The nanobody covered a surface made mostly of loops on a probable molybdenum cofactor guanylyltransferase from Campylobacterota, a patch that mixed exposed hydrophobic side chains with acidic ones. All structures and binding effects described here came from calculation, with none tested experimentally.

Target: MKYKIPAVIFAGGKSSRMGRDKALLPFADYNSLAQYQYERLQGLFGKVYISAKKDKFDFRTELIYDRYDVSSPLAGILSIFETLDADEIFILSVDAPFVDENVIEKLLKENKEGIDTVIAQSPDGLQPLCGIYKRSLLPLAKKHLQENRHRLTQLLKEAKSKFVAFEDDDPFTNLNHPHEYEKALKQL

Starting nanobody: QVQLVESGGGLVQAGGSLRLSCAASESISRFLLMGWFRQAPGPEREFVATIMISSGTTYYRNSVKGRFTISRDNAKNTVYLQMNNMKPEDTAVYYCAALRRRRSPGEPLILYWGQGTQVTVSS

A model of the two together, with the target as the first chain:
């Protein structure tokens, strides 16, 4: 059975930057991290979307466009809830390909009434782009936007947030493209 | 300096099996991922299989799924690739690879390669 909560992949402007490096990671059968994340999450969630500024994807996908000129994850969250008729969404960064079903299941089990978010926390800190966001967060999110405060960690600390602790940073490893990944390749 | 040493390559008939080993010069618990890539005659090295060292989660190229199995032995600092029901298309130089965790935020991930071991599948 697939989860009924929609999943939304935050791609930002990084729609295909790592797509040509597929041979070095478990994404070799895909053209990009975005395609990998989209297709594997479709195996877990009944509805999967990509949040992006424009359609730069070379595969069939369901997109949610930014509705704000400001480029930030906060604006992306607001845009998602203005587009979808959903009270809760699961958000995952396109750059976090190692977040697996065990992480997702643990977060979903902590989803209780009366809270605004359920967010992963690893030894390195909060993982704002790995967790559940609820529509109840929107008044506070809009206040932060009006105040030009775009840091999600500040929003989450002011909200009714559940931070779910994980013992290991490994699932939350980001594959930042292009500079860090390209440097790893050149060490061959 | 990390060293990765592959062994177990050779000649095998189609339908046969081989087991590759990759011994690391230090504890594999320091790595995020270890795995195998291969290079056939042609320009590109292709992904075969990887394992996340902390969780044991495995990933496979579609064409080898169900035939190949990656595993690890932390006590021996070794990662294995069991290759069953081999096909001529599996002929390649197989490289062990290890991806080290970042030492601190903002620093690059470091990728180490072995020297490679030849695998030849005769028809």
């Amino acid at each position: 059975m697939k989860y009924k909560i929609p999943a939304v992949i935050f791609a930002g402007g990084k729609s295909s930057r790592m797509g040509r490096d597929k041979a070095l990671l478990p994404f070799a059968d895909y053209n990009s991290l975005a395609q990998y994340q989209y297709e594997r999450l479709q195996g877990l969630f009944g509805k999967v979307y990509i949040s992006a500024k424009k359609d730069k994807f070379d595969f069939r996908t369901e997109l949610i466009y930014d509705r704000y000129d400001v480029s930030s994850p906060l604006a992306g969250i607001l845009s998602i809830f203005e587009t979808l008729d959903a009270d809760e969404i699961f958000i995952l960064s396109v750059d976090a390909p190692f977040v697996d079903e065990n992480v997702i299941e643990k977060l979903l089990k902590e989803n209780k009434e009366g809270i605004d978010t359920v967010i992963a926390q690893s030894p390195d800190g909060l993982q704002p782009l790995c967790g559940i966001y609820k529509r109840s967060l929107l008044p506070l999110a809009k206040k932060h936007l009006q105040e030009n405060r775009h840091r999600l960690t500040q929003l989450l600390k002011e909200a009714k947030s559940k931070f779910v602790a994980f013992e290991d940073d490994d699932p939350f490893t980001n594959l930042n493209h292009p500079h860090e990944y390209e440097k790893a390749l050149k060490q061959l | 300096q990390v060293q990765l040493v592959e062994s177990g390559g050779g000649l095998v008939q189609a339908g046969g099996s081989l087991r590759l080993s990759c011994a690391a010069s230090e504890s594999i618990s320091r790595f995020l991922l270890m795995g195998w890539f291969r290079q056939a005659p042609g320009p590109e090295r292709e992904f075969v299989a990887t394992i996340m060292i902390s969780s044991g989660t495995t990933y496979y190229r579609n064409s080898v799924k169900g035939r190949f199995t990656i595993s690890r032995d932390n006590a021996k600092n070794t990662v294995y690739l069991q290759m069953n029901n081999m096909k001529p298309e599996d002929t390649a130089v197989y490289y062990c690879a290890a991806l080290r965790r970042r030492r601190s935020p903002g620093e690059p991930l470091i990728l180490y390669w072995g020297q490679g071991t030849q695998v030849t599948v005769s028809s």

Numbering is sequential along each chain and follows no antibody scheme. At the start, the binder's L32, L33 and M52 gathered around the target's F98. Binder residues S54 and R101 engaged the target's D170, while R102 reached its N174 and E180. The framework also took part, lying along target residues A23 to D29. Each mutant was built on, and compared with, the current lead.

## Mutant 1: T57I and R102L

Computed binding went down sharply with T57I and R102L. In CDR2, I57 rested against the target's D100, which threonine had only grazed. In CDR3, L102 lay on the target's T173 but gave up arginine's salt bridge to E180 and hydrogen bond to the N174 backbone. The binder's L109 also left T173. Trading polar bonds for hydrophobic contact probably suited this acidic surface poorly.

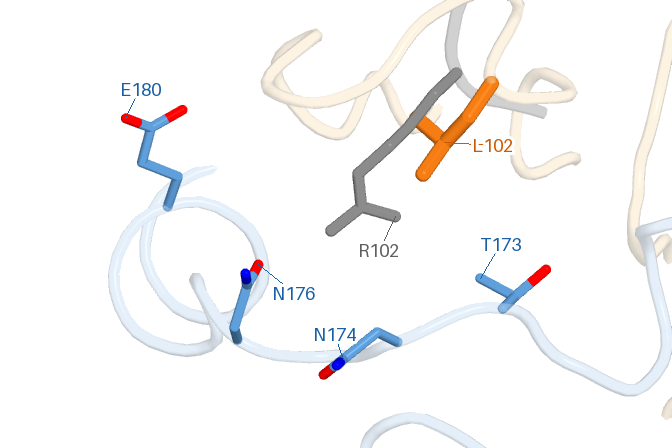
R102L near target T173, N174 and E180, with the old side chain in gray, the new one in orange and target residues in blue. These views use one predicted model apiece and draw its polar contacts as dashes; the description keeps to bonds found in a majority of the models.

## Mutant 2: L32F and L109M

L32F with L109M came out behind in the prediction. The CDR1 phenylalanine touched the same target residues as leucine had: F98, D170 and T173. In CDR3, M109 kept only a faint touch on the target's T173, while the binder's Y59 picked up F98. These small shifts did not clearly explain the drop.

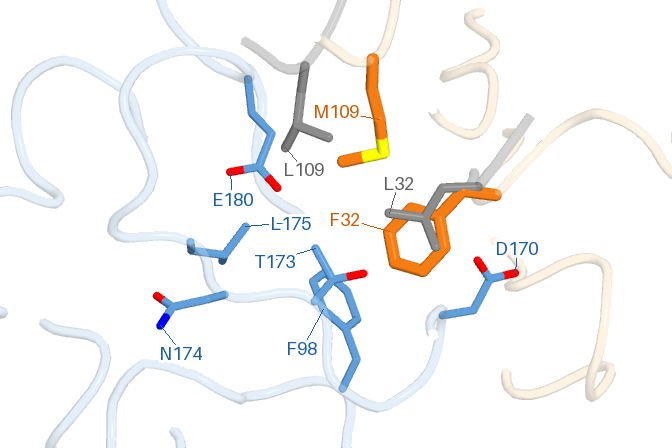
L32F and L109M with target F98, D170, T173 and L175.

## Mutant 3: S54L and R101L

For S54L and R101L, the predicted effect was strongly negative, and the nanobody could not be placed reliably. Serine in CDR2 had hydrogen-bonded to the target's D170, and arginine in CDR3 had formed a salt bridge with it. Leucine side chains can do neither, so that carboxylate was probably left without partners.

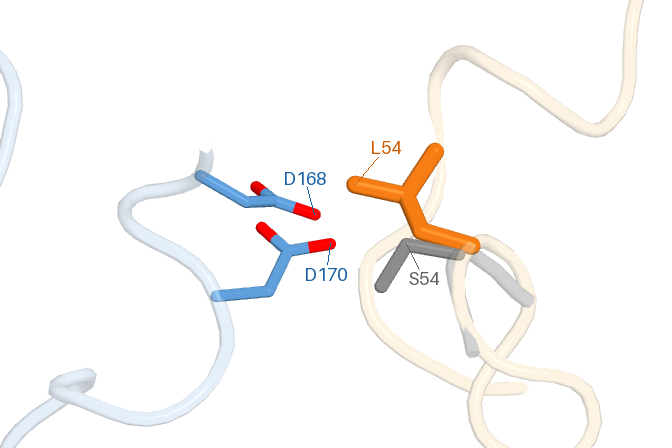
S54L, overlaid on the earlier design's pose, beside target D168 and D170.

## Mutant 4: L32G and L111V

L32G and L111V were expected to reduce affinity greatly, and no dependable binding mode emerged. Glycine removed the side chain that had lain against the target's F98, D170 and T173, and may also have loosened CDR1. The binder's L111, in CDR3, had only brushed the target's A184 and Q187, making position 32 the likelier cause.

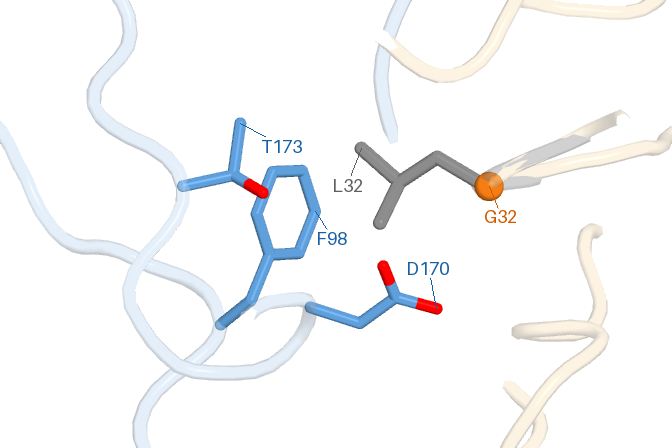
L32G, superimposed on the earlier design's pose, with target F98, D170 and T173.

## Mutant 5: M52I and G106H

The pairing of M52I and G106H fell far behind in the prediction, leaving the complex's arrangement uncertain. The flexible CDR2 methionine had leaned on the target's F98, where branched isoleucine might fit less easily. The binder's G106 had made no lasting contact, but glycine can allow turns that other residues resist, so a distorted CDR3 was also possible.

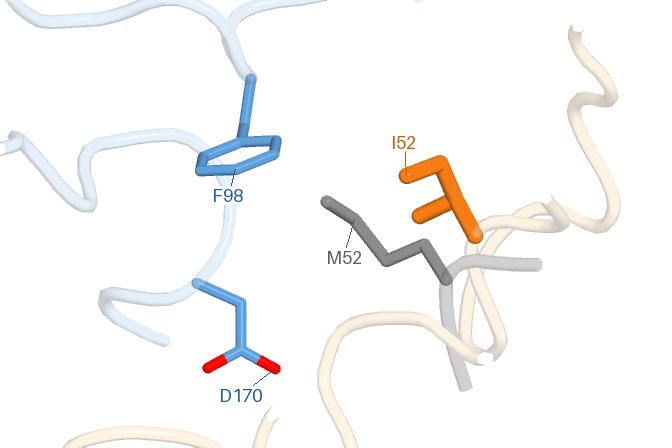
M52I beside target F98 and D170.

## Mutant 6: I110H and L111Y

With I110H and L111Y in CDR3, computed binding went down. Position 110 stayed clear of the target either way. Y111 reached the target's L24, resting on it and hydrogen-bonding to its backbone. However, the binder's N62 lost a hydrogen bond to the target's D29, and L109 came away from T173. The new contact apparently did not repay those losses.

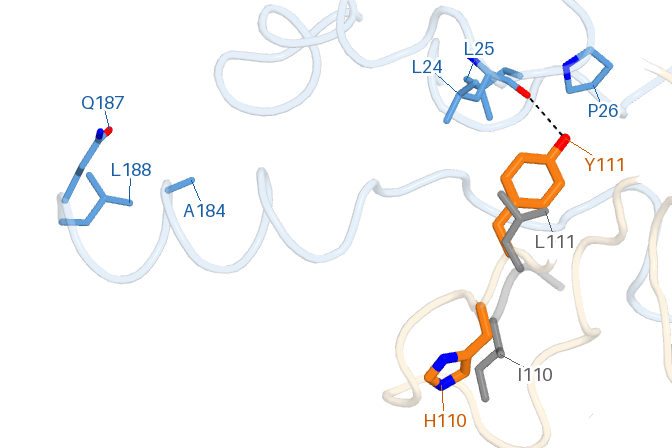
L111Y and I110H with target L24, P26, A184 and Q187.

## Mutant 7: T50R and R101L

T50R and R101L had a large negative predicted effect, with no trustworthy placement on the target. The small CDR2 threonine had just skimmed the target's P26, and arginine may have been too bulky there. As in mutant 3, R101L removed the salt bridge to the target's D170, casting suspicion on that shared swap.

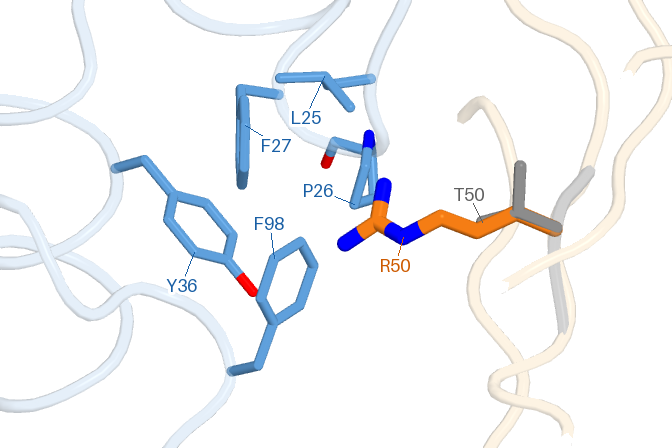
T50R, laid over the earlier design's pose, near target P26, F27, Y36 and F98.

## Mutant 8: S55V and L109M

S55V and L109M were expected to enhance affinity, and this mutant became the current lead. The CDR2 serine had made no stable contact, whereas valine settled against the target's D168 and P171, and the binder's M52 also gained P171. A proline ring offers a natural surface for nonpolar side chains. M109 left the target's T173 and only grazed L175 and A184. Since L109M had also appeared in mutant 2, valine was the more plausible contributor, though it was never tried alone.

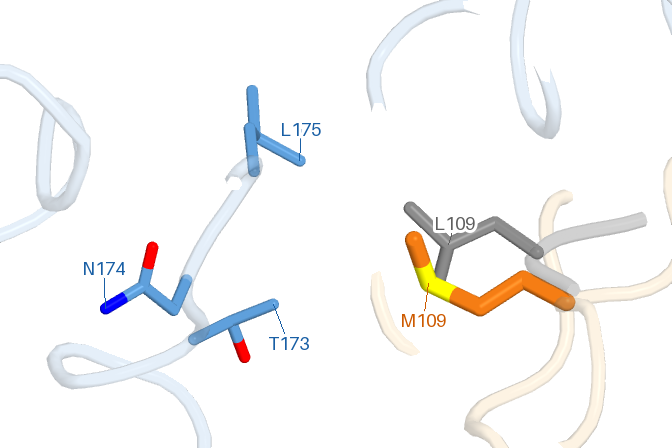
L109M near target T173, N174 and L175.

## Mutant 9: L32I and R102K

The prediction put L32I with R102K behind the current lead. Leucine had touched the target's D170 and T173, but isoleucine kept only D170. Lysine preserved the salt bridge to the target's E180 without the hydrogen bond to the N174 backbone, suggesting that arginine's broader guanidinium group offered more than charge. The binder's R101 also lost its close fit against D170.

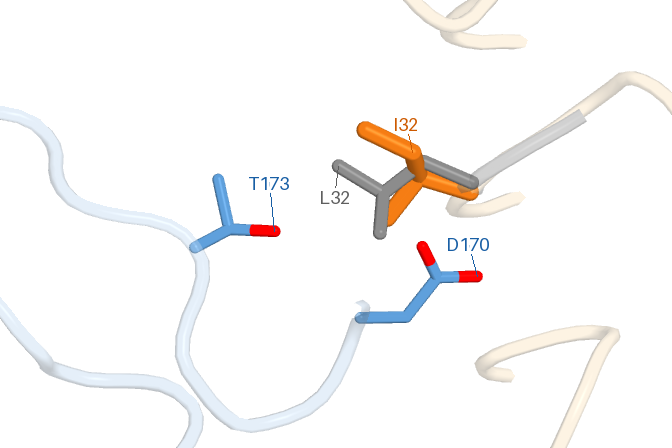
L32I beside target D170 and T173.

## Mutant 10: L99H and R101H

Computed binding dropped steeply after the CDR3 swaps L99H and R101H. Leucine had rested on the target's Y181, a contact that the more polar histidine did not hold. H101 still touched and hydrogen-bonded to the target's D170, but the salt bridge was gone. Histidine is mostly uncharged at neutral pH, so it was probably a poor substitute for arginine.

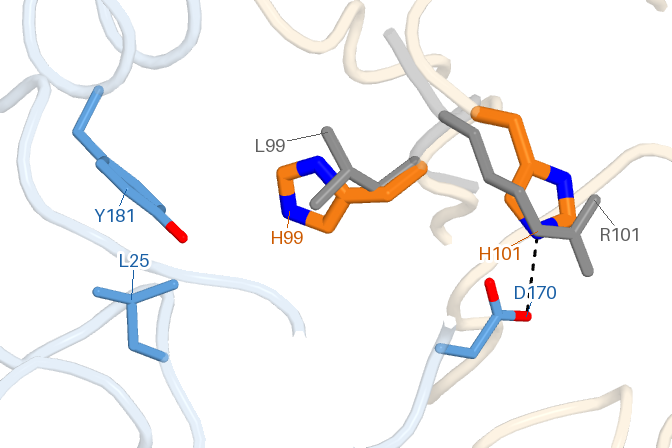
R101H and L99H with target L25, D170 and Y181.

## Mutant 11: S54G and L111I

The predicted effect of S54G and L111I was heavily negative. Lacking a hydroxyl, G54 lost the hydrogen bond to the target's D170. I111 added the target's L185 to its contact with A184, and the binder's M109 reached Y181. Meanwhile, binder M52 left P171, R101 sat less snugly on D170, and R102 lost its salt bridge to E180. Extra hydrophobic contact seemingly could not offset the weakened polar network.

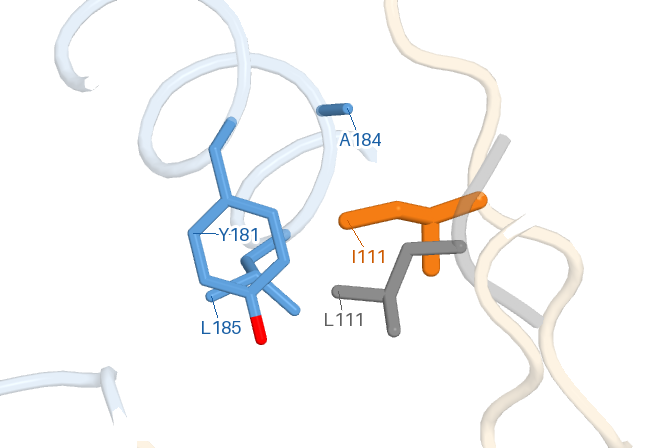
L111I beside target Y181, A184 and L185.

## Mutant 12: L32F and R102N

L32F with R102N was expected to reduce affinity. Phenylalanine retained the target's D170 and T173 and added F98. Asparagine, shorter than arginine and neutral, held neither the target's E180 nor its N174 backbone. That loss offered the simplest explanation, although L32F had now appeared in two mutants that fell behind.

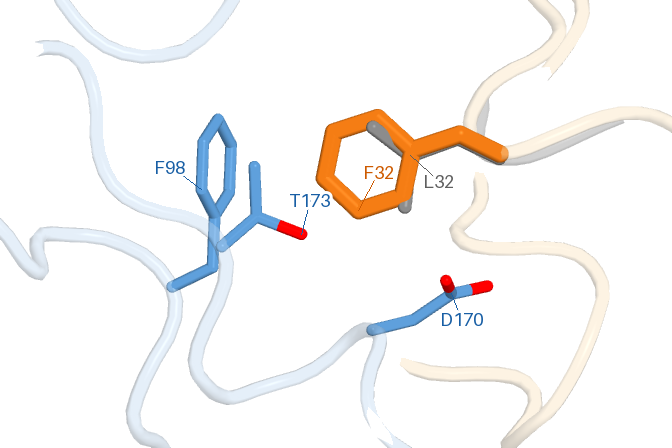
L32F with target F98, D170 and T173.

## Mutant 13: F31N and L32I

Two CDR1 swaps, F31N and L32I, lowered computed binding. N31 only brushed the target's D170, while F31 had made no lasting contact. I32 again missed the target's T173, and the binder's R101 again lost its close fit against D170, although P108 gained contact with E180. The echo of mutant 9 suggested that isoleucine's branching fitted this spot less well than leucine's.

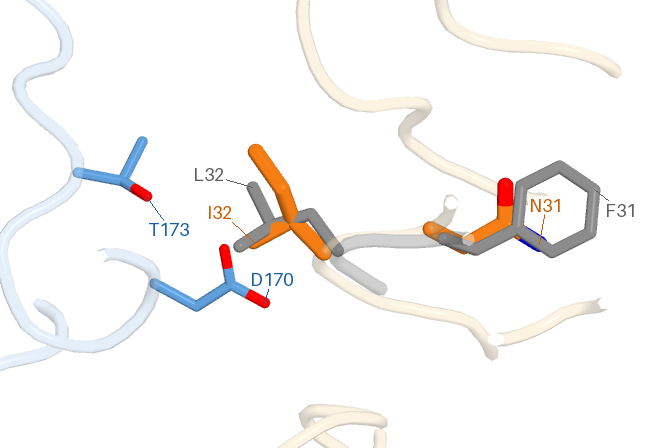
L32I and F31N near target D170 and T173.

## Mutant 14: Y59I and L111P

Y59I and L111P came out ahead in the prediction, and both were carried forward. In CDR2, tyrosine had touched the target's P26 and F98. Isoleucine instead nestled among F27, Y36 and F98, an aromatic cluster well suited to a compact hydrophobic side chain. P111 kept the contact with the target's A184.

The nanobody also shifted. Its F37 gained the target's L185, its M109 reached E180, and its N62 hydrogen-bonded to Y30, while its F47 left P26 and its R61 lost a salt bridge to D29. The predicted gain could have come from either swap or from this whole rearrangement.

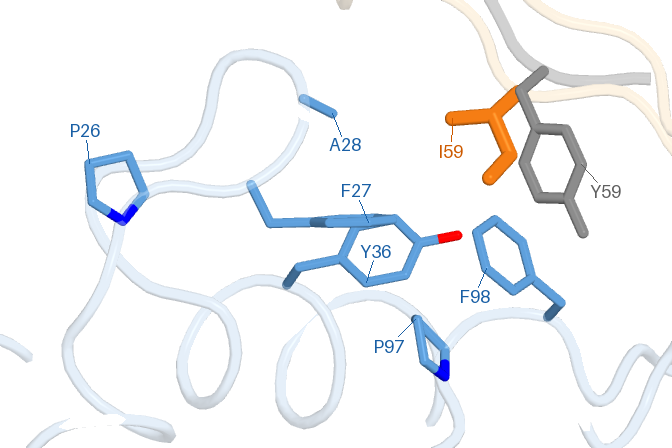
Y59I among target P26, F27, Y36 and F98.

## Mutant 15: I59V and R102G

For I59V with R102G, the predicted effect was negative. Valine, a carbon shorter than isoleucine, left the target's aromatic cluster for P26, and glycine abandoned the target's N174 and E180. The pose moved and largely reversed the previous changes: the binder's F47, R61 and L99 recovered earlier contacts, while F37, N62 and M109 lost their new ones. Either truncation could have been responsible.

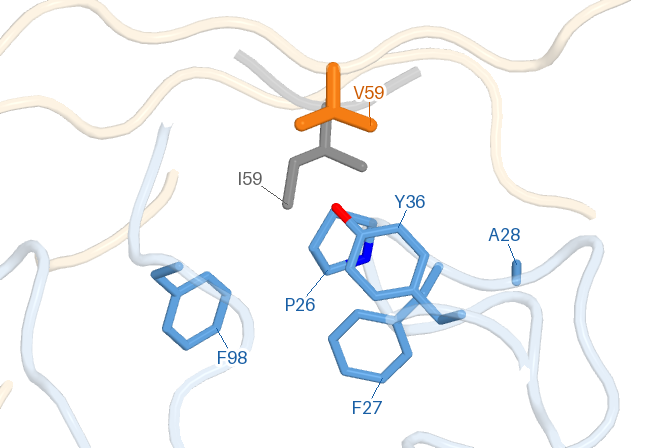
I59V near target P26, F27, Y36 and F98.

## Mutant 16: L32Y and P108D

L32Y and P108D were expected to reduce affinity substantially. Tyrosine added contact with the target's F98 and a hydrogen bond to T173. In CDR3, proline had grazed the target's E180, whereas aspartate stayed away, plausibly repelled by the like charge. The binder's R102 lost its bond to the N174 backbone, its N62 lost the bond to Y30, and its M109 left E180.

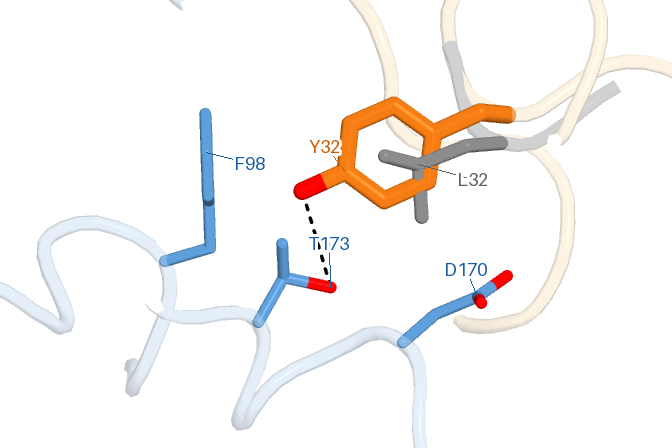
L32Y with target F98, D170 and T173.

## Mutant 17: A97V and P108M

Computed binding went up with A97V and P108M, and both swaps were kept. At the base of CDR3, valine made no stable contact where alanine had skimmed the target's L185. M108 lay against the target's H177 and E180, while the binder's W113 lost contact with K186. Methionine's long, uncharged side chain probably covered surface that proline could not reach, though an indirect contribution from V97 remained possible.

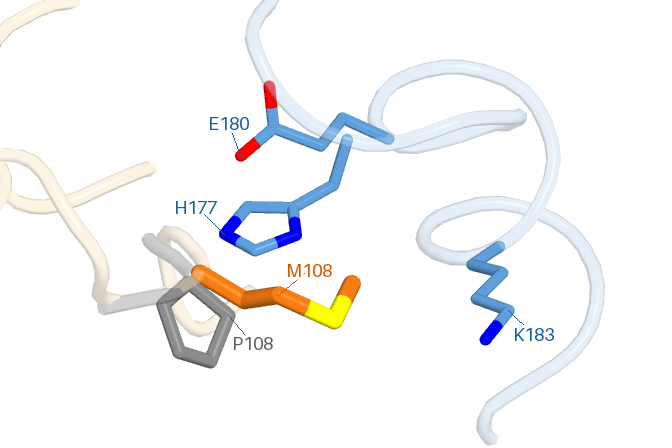
P108M beside target H177, E180 and K183.

## What the predictions favored

Mutant 17 was the best design overall, carrying S55V, Y59I, A97V, P108M, L109M and L111P. Its predicted binding was far better than the starting design's, and its interface was modelled with confidence.

Final nanobody: QVQLVESGGGLVQAGGSLRLSCAASESISRFLLMGWFRQAPGPEREFVATIMISVGTTIYRNSVKGRFTISRDNAKNTVYLQMNNMKPEDTAVYYCVALRRRRSPGEMMIPYWGQGTQVTVSS

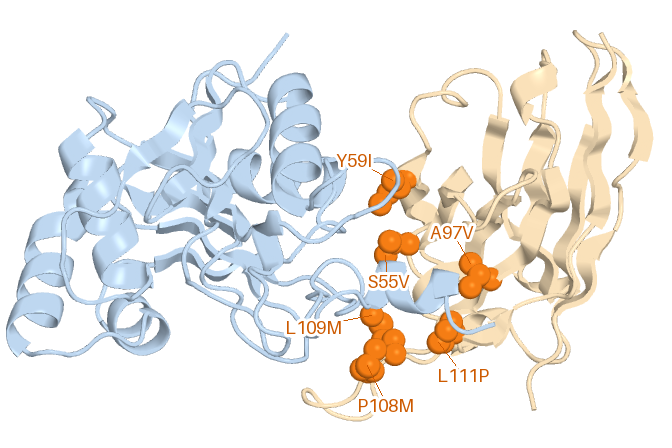
The final complex, with the target in pale blue, the binder in pale orange and side chains that differ from the start as orange spheres.

Because swaps came in pairs, the preferences at single positions remained inferences. The predictions favored keeping polar partners for the target's acids: binder S54 and R101 at D170, and R102 bridging E180 and the N174 backbone. Every mutant that replaced one of these fell behind.

Around those anchors, they favored hydrophobic side chains of the right shape. Binder L32 covered the target's D170 and T173, L33 and M52 met F98, V55 lay on P171, I59 sat among F27, Y36 and F98, and M108 rested on H177 and E180. The framework added support through F37 on the target's L185, F47 on A28 and Y181, and N62 bonding to D29 and Y30.

The predictions argued against losing arginine at binder positions 101 or 102, removing the hydroxyl at 54, changing the size or branching of L32, and placing an acid at 108 near the target's E180. Added nonpolar contact was favored when the polar anchors stayed in place.